# Minibinder designs against a Bacillota PhnB-like domain

A cysteine sits amid leucines and a methionine on one strand of the target, a PhnB-like domain-containing protein from Bacillota. This greasy stretch is flanked by a lysine and an arginine, with a histidine and a glutamate on a nearby strand.

Target sequence: MPILIPTFNFSGKCEEALKLYQKAFDAKLLCMLRYSDADKRDYHWELTEEQKKYVYHSELLIGNQRIMLSDNIDVPFMTSYATFLTVIFDTKEEVQKAYDVLKENSTTIYPLDSTTYSSCRVVFIDKFGFRWGLMTEQTER

Starting binder, 82 residues: SDGVLIVDDKGYEGLTPREKLEKLKELYKNAKNVSKAMRRGFLSLLRRKAKKYKKELDKTDPEAGKEIEELYKEIEKDLKNS

Backbone model:
Amino acid sequence: MPILIPTFNFSGKCEEALKLYQKAFDAKLLCMLRYSDADKRDYHWELTEEQKKYVYHSELLIGNQRIMLSDNIDVPFMTSYATFLTVIFDTKEEVQKAYDVLKENSTTIYPLDSTTYSSCRVVFIDKFGFRWGLMTEQTER
Amino acid sequence: SDGVLIVDDKGYEGLTPREKLEKLKELYKNAKNVSKAMRRGFLSLLRRKAKKYKKELDKTDPEAGKEIEELYKEIEKDLKNS
């Protein structure tokens, strides 16, 4: 059976993102491998000392969902927010906490508010250019 | 206590040979936490580190040299079974 794992690429800021997402989501860091320990056959250029510290591969656990994160430092890439991740929390307080951590230098798309299907939802683009939706799963009365 | 699997040569600076062995054992114990798709690559890296450290340990702590040889064999077995 296939397994779907959301994957994030950064341009040298992956470790910063790992720290921020751990704080925002109470995520568990499962592994991190730097370029200095990666198989040299996996890249085609000489690493600078700074690049050796960049993240070749990492994994976080957000609730029960694994995500993968790495620095892609050999080609330019563009971010797009037509595809994004939604994180569903049990409580408004959890949504607020995660958003309070992530909102600095973010761009708001839909401000923190209720909807017909969620007591608390926000949609924004974080400082790394990734779009998130944070919400409760159900309405509160 | 289930630890984070961080493989980083910088984290080994200043460690004694025995401490390097114990850290490698912990990393191996936690290798199951790596996604199945990537686990083989991490096990191969741990095997490489075990071989590297065995050379140092055989000179400085022969008991630890035997321990890391056992670890190397366990990693090899897992790699053949994966």

Every structure and binding effect described here was predicted by computer, and none was measured. Swaps always refer to the binder. Each design was made from the baseline, meaning the best design up to that point, and compared with it. The starting binder had no reliably predicted position on the target.

## The binder's first strand and its surroundings

Asn33Ile, in the second helix, ranked lower than the start. It replaced a polar amide with a branched hydrocarbon, but neither version docked convincingly, so contacts could not explain the drop.

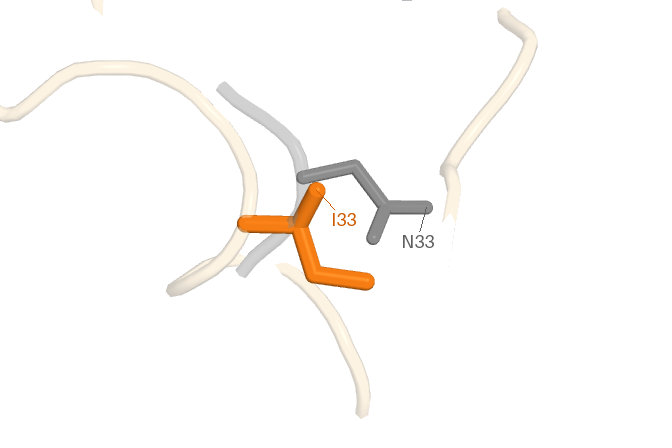
Asn33Ile, with the old side chain gray and the new one orange; target residues, blue in these close-ups, are too distant to appear here. Only one of the repeated predictions is pictured each time, with dashes for its possible hydrogen bonds; the description keeps to bonds found in a majority of the models.

Asp9Asn was also expected to hurt. It removed a negative charge from the first helix while keeping the side chain's size, and the binder's placement stayed uncertain.

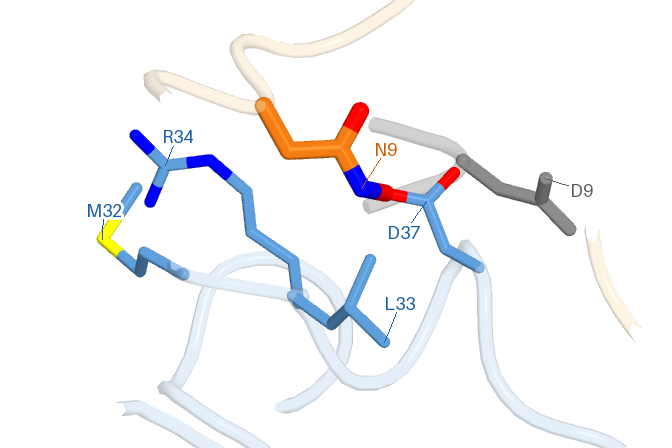
Asp9Asn near target Met32, Leu33, Arg34 and Asp37, with the old binder laid onto the new pose.

With Val4Asn, Leu5Ile, Ile6Leu and Ser35Asn together, predicted affinity decreased. Two swaps reshaped hydrophobic side chains on the first strand, and two put asparagine in loops. Again there was no dependable pose to interpret.

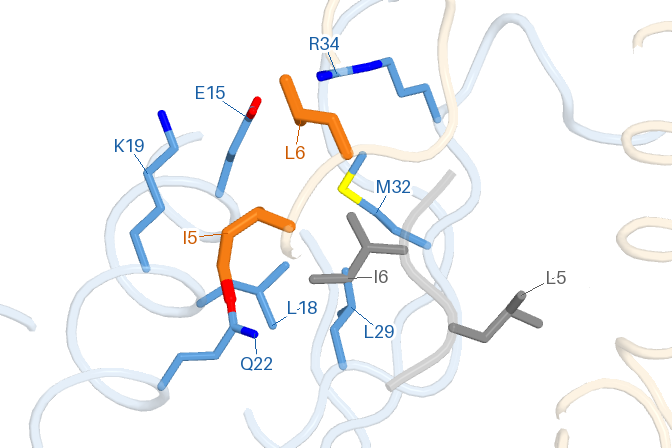
Leu5Ile and Ile6Leu with target residues including Leu29, Met32 and Arg34, the old binder laid onto the new pose.

Leu5Val alone increased predicted affinity greatly and became the baseline. The binder now had a defined position, with Val5 resting against the target's Leu29 and Met32. On either side, Val4 and Ile6 made backbone hydrogen bonds to the target strand, Val4 with Leu30 and Met32 and Ile6 with Met32. The binder's Phe42 lay against target Cys31, Met32, Leu33 and His57. Valine is compact and favors strands, which may have encouraged this pairing. Isoleucine also favors strands, but had been tried here only alongside other swaps.

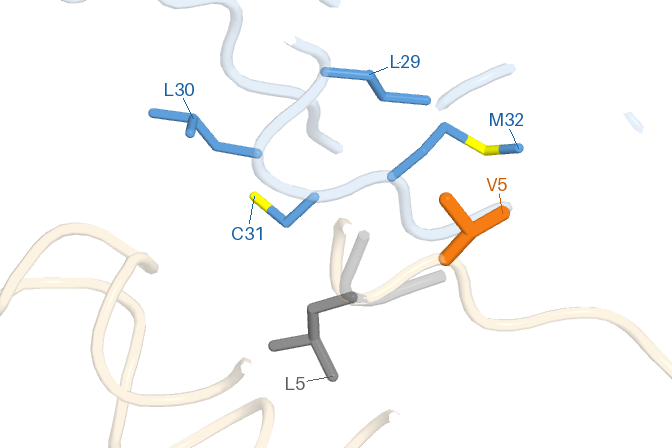
Leu5Val beside target Leu29, Leu30, Cys31 and Met32.

## The paired strands and the helix beside them

The design with Val4Ile, Val5Pro, Ile6Val and Phe42Gln was expected to be a far weaker binder. The defined pose disappeared. Proline lacks the backbone NH used in strand pairing, and glutamine is a polar substitute for a ring lying on hydrophobic residues. Either could have contributed.

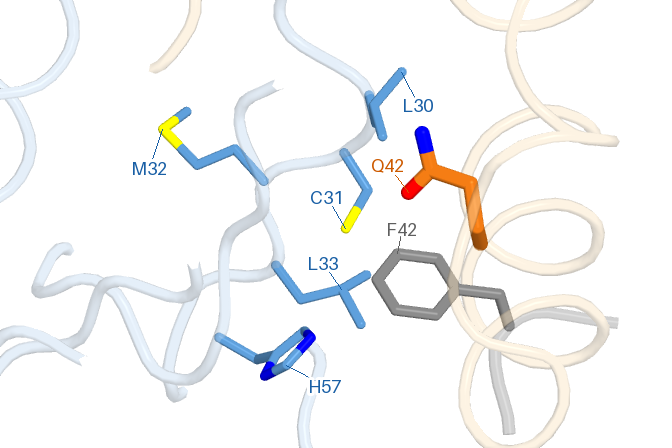
Phe42Gln with target Leu30, Cys31, Met32, Leu33 and His57.

Val7Ala, Val34Ala, Arg48Lys and Lys49Arg together ranked much lower. Position 7 lost its light contact with the target's Asp37, and Ala34 only grazed target Cys31, where valine had packed. Arg49 hydrogen-bonded to the backbone of Asp37, but Lys48 sat near the like-charged target Arg41. The binder shifted, gaining other contacts with Asp37 while Val4 lost its backbone bonds. The new contacts apparently did not make up for the lost pairing.

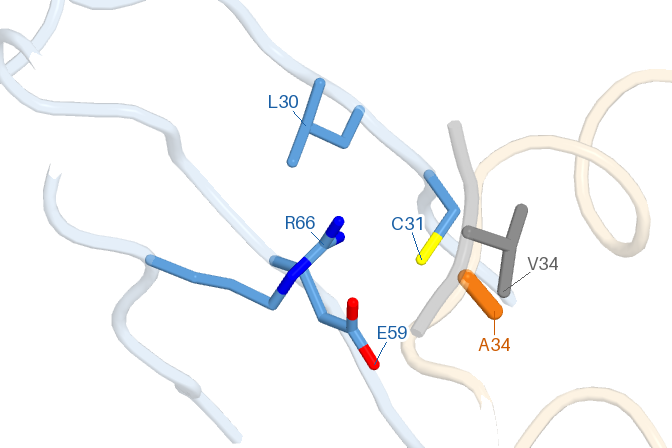
Val34Ala with target Leu30, Cys31, Glu59 and Arg66.

Predicted affinity fell sharply with Val4Gln, Ile6Glu and Arg48Tyr, and no reliable pose remained. Val4 had packed against the target's Cys31 and Ile6 against its Leu33 and Asp37, while Arg48 had only brushed Asp37. Polar side chains probably suited the greasy strand poorly, especially a glutamate placed near an aspartate.

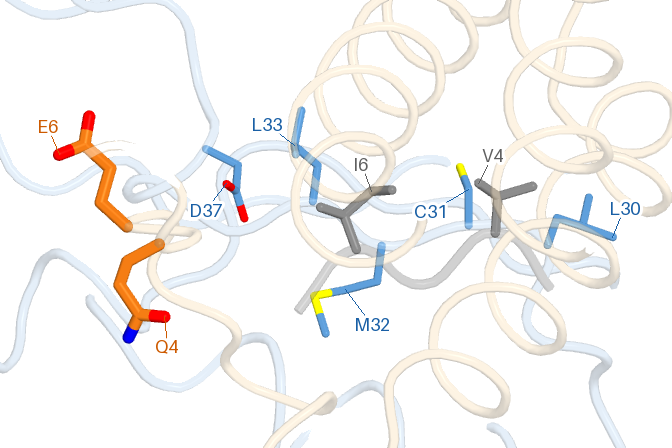
Val4Gln and Ile6Glu near target Cys31, Leu33 and Asp37, with the variant laid onto the earlier pose.

Gly3Asn, Val4Ala, Asn33Glu and Met38Phe were together expected to reduce affinity. Glu33 kept a backbone bond to the target's Arg66, and added a salt bridge with its Lys28 and packing on its Leu30. Phe38 reached target Tyr56 as well as His57. However, the pose shifted, leaving positions 3 and 4 just skimming target Gln22, and both positions 4 and 6 lost their backbone bonds. Once more, local gains came with lost strand pairing.

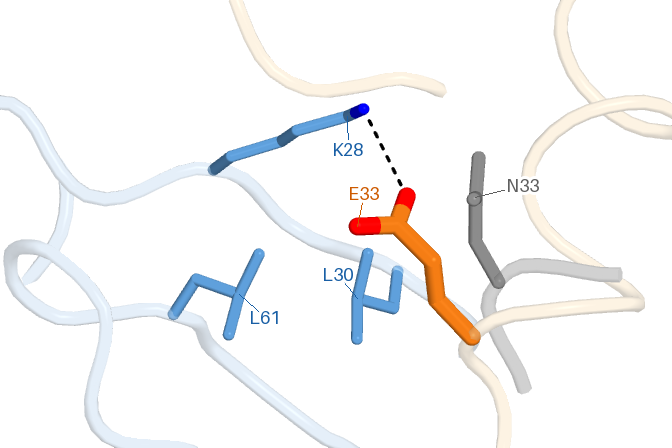
Asn33Glu with target Lys28, Leu30 and Leu61.

Combining Gly3Ala, Val4Thr and Leu45Met was expected to hurt badly. The binder no longer settled in a clear position. Gly3 had only lightly touched the target. Threonine put a hydroxyl where valine had met target Cys31, and methionine replaced a leucine that had packed on target Leu33, but their effects could not be separated.

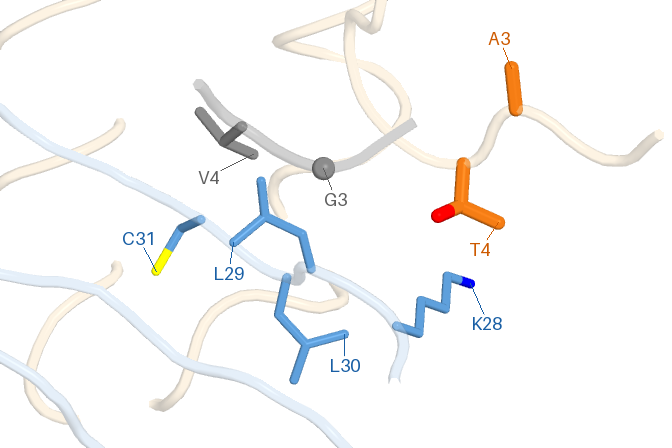
Val4Thr and Gly3Ala by target Lys28, Leu29, Leu30 and Cys31, with the variant laid onto the earlier pose.

Leu45Ala, in the third helix, was expected to make a far stronger binder and was carried forward. Alanine made only glancing contact with the target's Leu33 and Asp37, and the larger change was along the strand, where the pairing slid by one residue. Val5 took over the backbone bonds to target Leu30 and Met32, and Val4 moved onto target Leu29. Val7 now paired with target Met32 and Arg34. Removing bulk may have made room for this register, the particular alignment of the two strands.

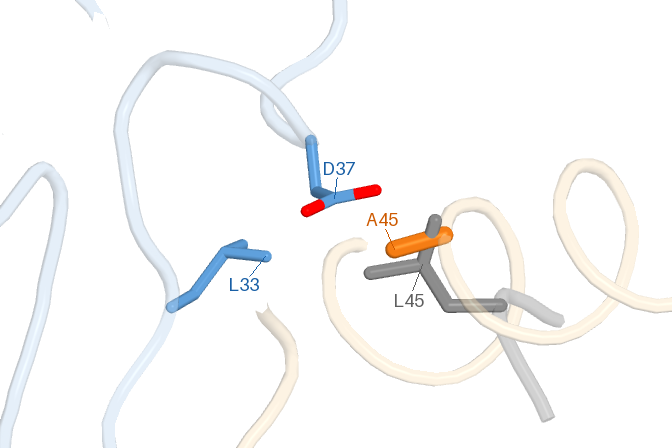
Leu45Ala facing target Leu33 and Asp37.

Val5Pro, this time alone, caused a large decrease in predicted affinity. Proline still packed against the target's Cys31 and kept the backbone bond to its Met32, but the bond to its Leu30 was gone. This fits proline's chemistry: it can accept a hydrogen bond through its carbonyl but has no NH to donate one.

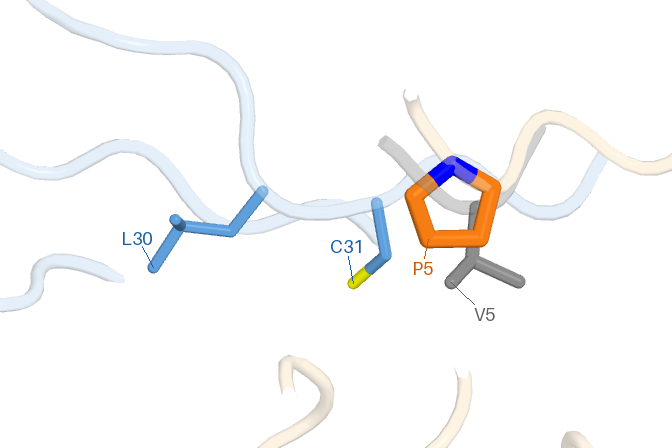
Val5Pro beside target Leu30 and Cys31.

## The surface around the target's His57

Met38Tyr left predicted affinity about the same and was not kept. In this binder loop, methionine had packed on the target's His57, and the tyrosine ring reached its Met68 as well. Elsewhere, the binder's Arg48 lost a salt bridge with target Asp39, which may have offset the added packing.

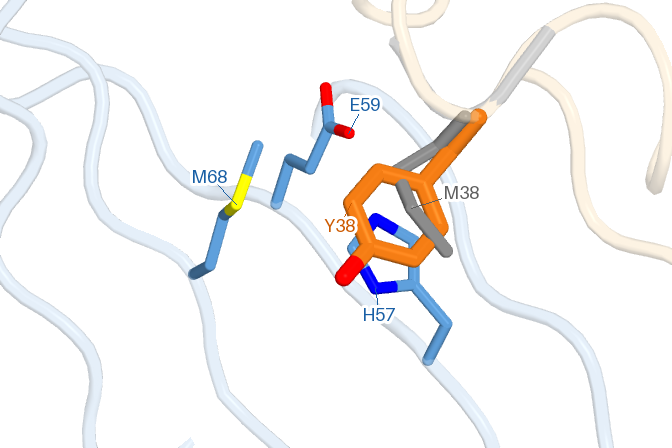
Met38Tyr with target His57, Glu59 and Met68.

The design carrying Val7Ile, Ser35Arg and Phe42Pro ranked far lower and could not be placed with confidence. All three positions had been engaged. Val7 had paired with the target strand, Ser35 had hydrogen-bonded to target Glu59 and packed on target Arg66, and Phe42 had covered the hydrophobic patch. Arginine would bring bulk and positive charge near Arg66, while proline would remove the aromatic ring and could distort the third helix.

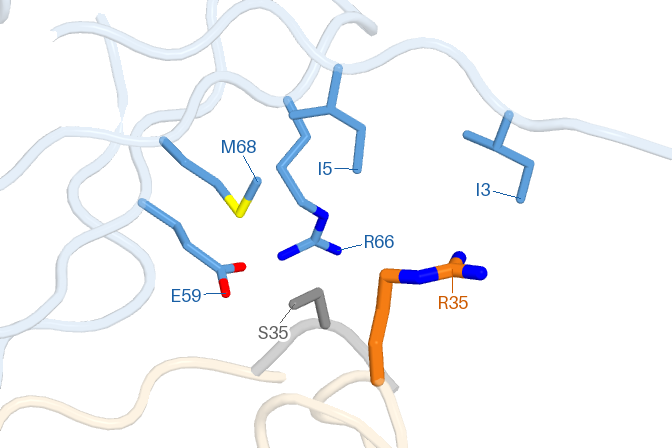
Ser35Arg among target Ile3, Ile5, Glu59, Arg66 and Met68.

## The ends of the strand and the adjoining patch

Val4Pro, Asp9Ser and Gly41Met were together expected to enhance affinity, and this design became the baseline. Pro4 packed on the target's Leu30 as well as Leu29. In this register position 4 made no backbone bond to the target, which probably explains why proline was tolerated. Ser9 hydrogen-bonded to target Asp37, where aspartate had set like charges side by side. Met41 reached target Leu33, Tyr56 and His57, whereas glycine had scarcely met Leu33. Each change looked reasonable, but none was tested alone.

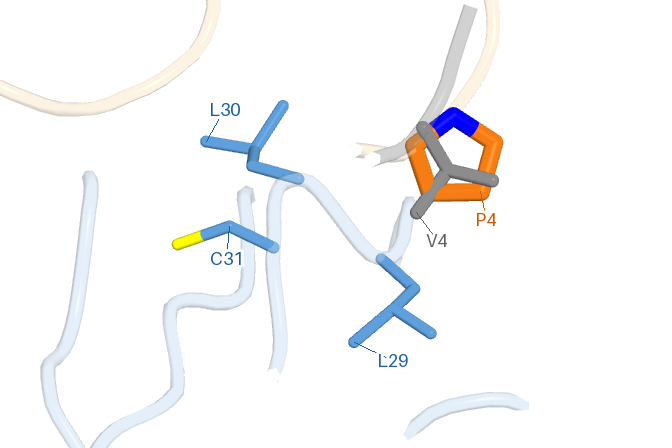
Val4Pro with target Leu29, Leu30 and Cys31.

With Ile6Leu, Val34Ile and Phe42Trp, predicted affinity decreased steeply. Ile34 still packed on the target's Cys31, but Trp42 retained only Cys31 from the patch that phenylalanine had covered. Leu6 left target Leu29 for Leu33 and Asp37 and bonded to the backbone of Met32, while Val5 lost its backbone bonds. The strand had slipped back toward its earlier register, perhaps because the larger side chains no longer fitted.

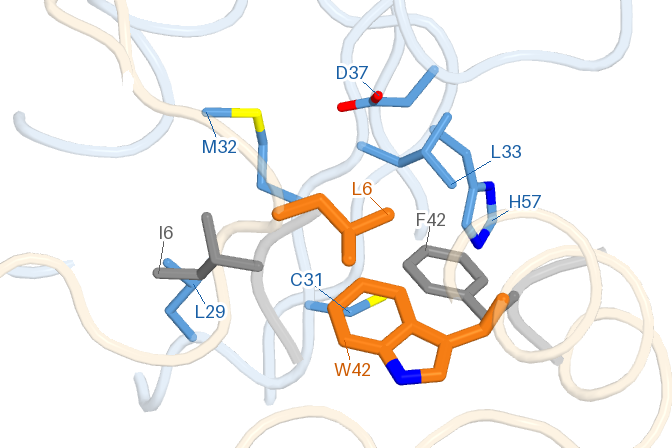
Phe42Trp and Ile6Leu with target Leu29, Cys31, Met32, Leu33, Asp37 and His57.

## The rim of the interface

Ala31Ile, Met38Tyr, Arg47Lys and Lys49Leu were expected to help as a group, and all entered the baseline. Tyr38 again added the target's Met68 to its contact with His57, and this time the binder's Arg48 kept its salt bridge with target Asp39. The binder's Lys10 also no longer sat near target Lys53, a like charge. Yet Leu49 gave up a salt bridge with target Asp37, and positions 31 and 47 had no lasting target contact before or after. The contacts explained the gain only in part, and tyrosine alone had made no clear difference earlier.

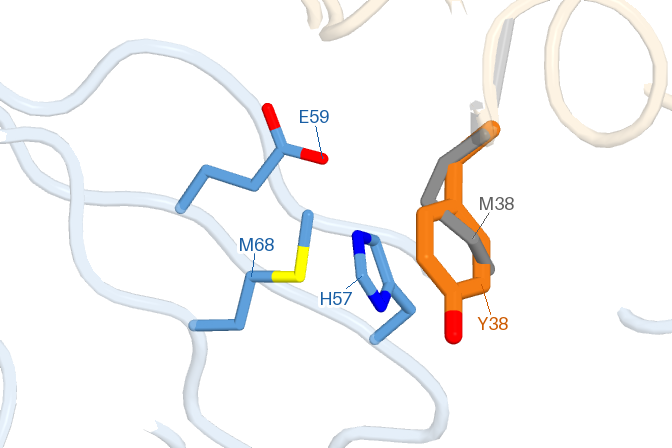
Met38Tyr alongside target His57, Glu59 and Met68.

Ile6Leu, Asp8Glu, Phe42Glu and Arg48Trp gave a design expected to bind much more weakly. It had no trustworthy pose. Ile6 had packed on target Leu29, and Asp8 and Arg48 had formed salt bridges with target Arg34 and Asp39, respectively. Tryptophan could not replace the arginine's charge, and glutamate at position 42 would put a charge on the hydrophobic patch, a plausible major cost.

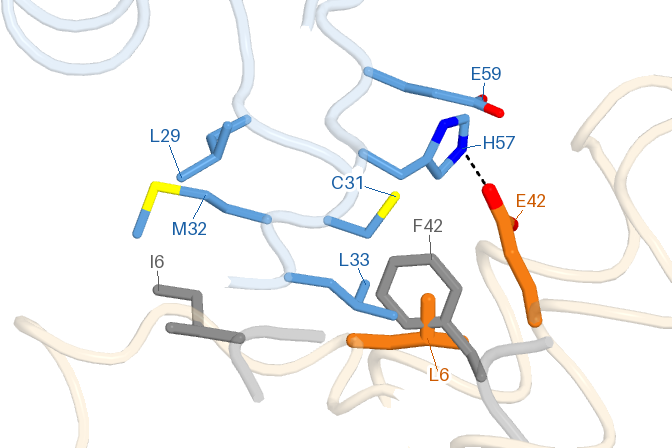
Phe42Glu and Ile6Leu with target Leu29, Cys31, Met32, Leu33, His57 and Glu59.

Asp2Asn ranked about level with the baseline and was not adopted. The salt bridge with the target's Lys28 dwindled to a faint contact, suggesting that this charge pair near the binder's N-terminus contributed little.

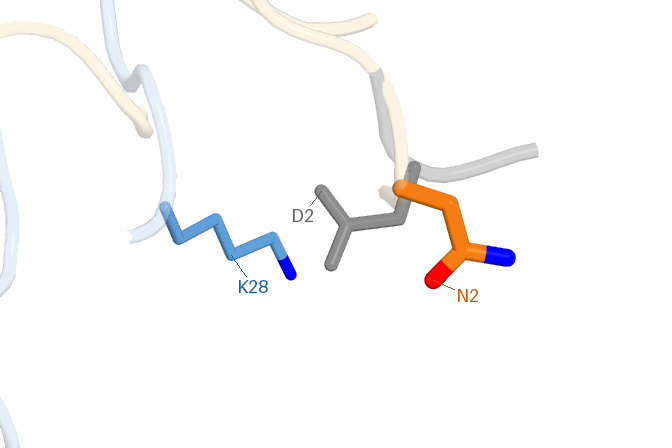
Asp2Asn next to target Lys28.

## The interface as a whole

The best design carried Val4Pro, Leu5Val, Asp9Ser, Ala31Ile, Met38Tyr, Gly41Met, Leu45Ala, Arg47Lys and Lys49Leu. It ranked far higher than the start, and its interface was predicted with confidence.

Final sequence: SDGPVIVDSKGYEGLTPREKLEKLKELYKNIKNVSKAYRRMFLSALKRLAKKYKKELDKTDPEAGKEIEELYKEIEKDLKNS

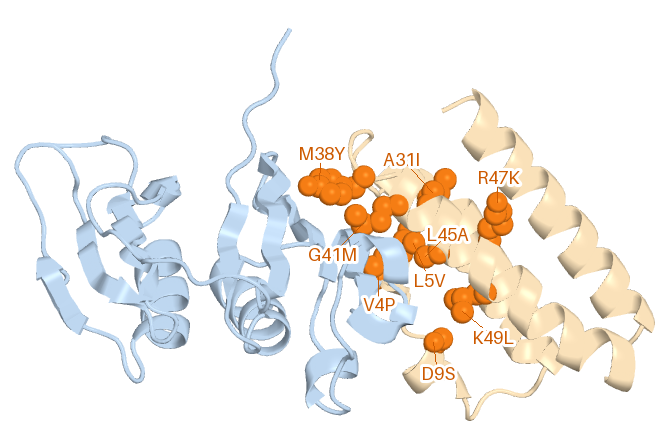
The final complex, with the target pale blue, the binder pale orange and side chains that differ from the start as orange spheres.

The predictions favored, above all, a binder strand paired with the target's strand: Val5 bonded to the backbone of target Leu30 and Met32, and Val7 to that of Met32 and Arg34. Valine at binder position 5 and a small side chain at 45 had the clearest support, since each gave a large predicted gain alone.

Around that pairing, the predictions favored hydrophobic cover. The binder's Pro4 and Ile6 lay on target Leu29, Val34 on Cys31, and Phe42 across Cys31, Met32, Leu33 and His57, with Met41 and Tyr38 extending the packed surface. Every design that replaced Phe42 ranked far lower, though all carried other swaps. At the rim, the favored design matched polar partners: the binder's Ser9 with target Asp37, Ser35 with Glu59, Asp8 with Arg34, and Arg48 with Asp39.

The predictions argued against proline at position 5 and, less directly, against bulk at 45 and polar or charged side chains on the greasy patch. They also disfavored designs that gained peripheral contacts while losing the strand pairing or its register.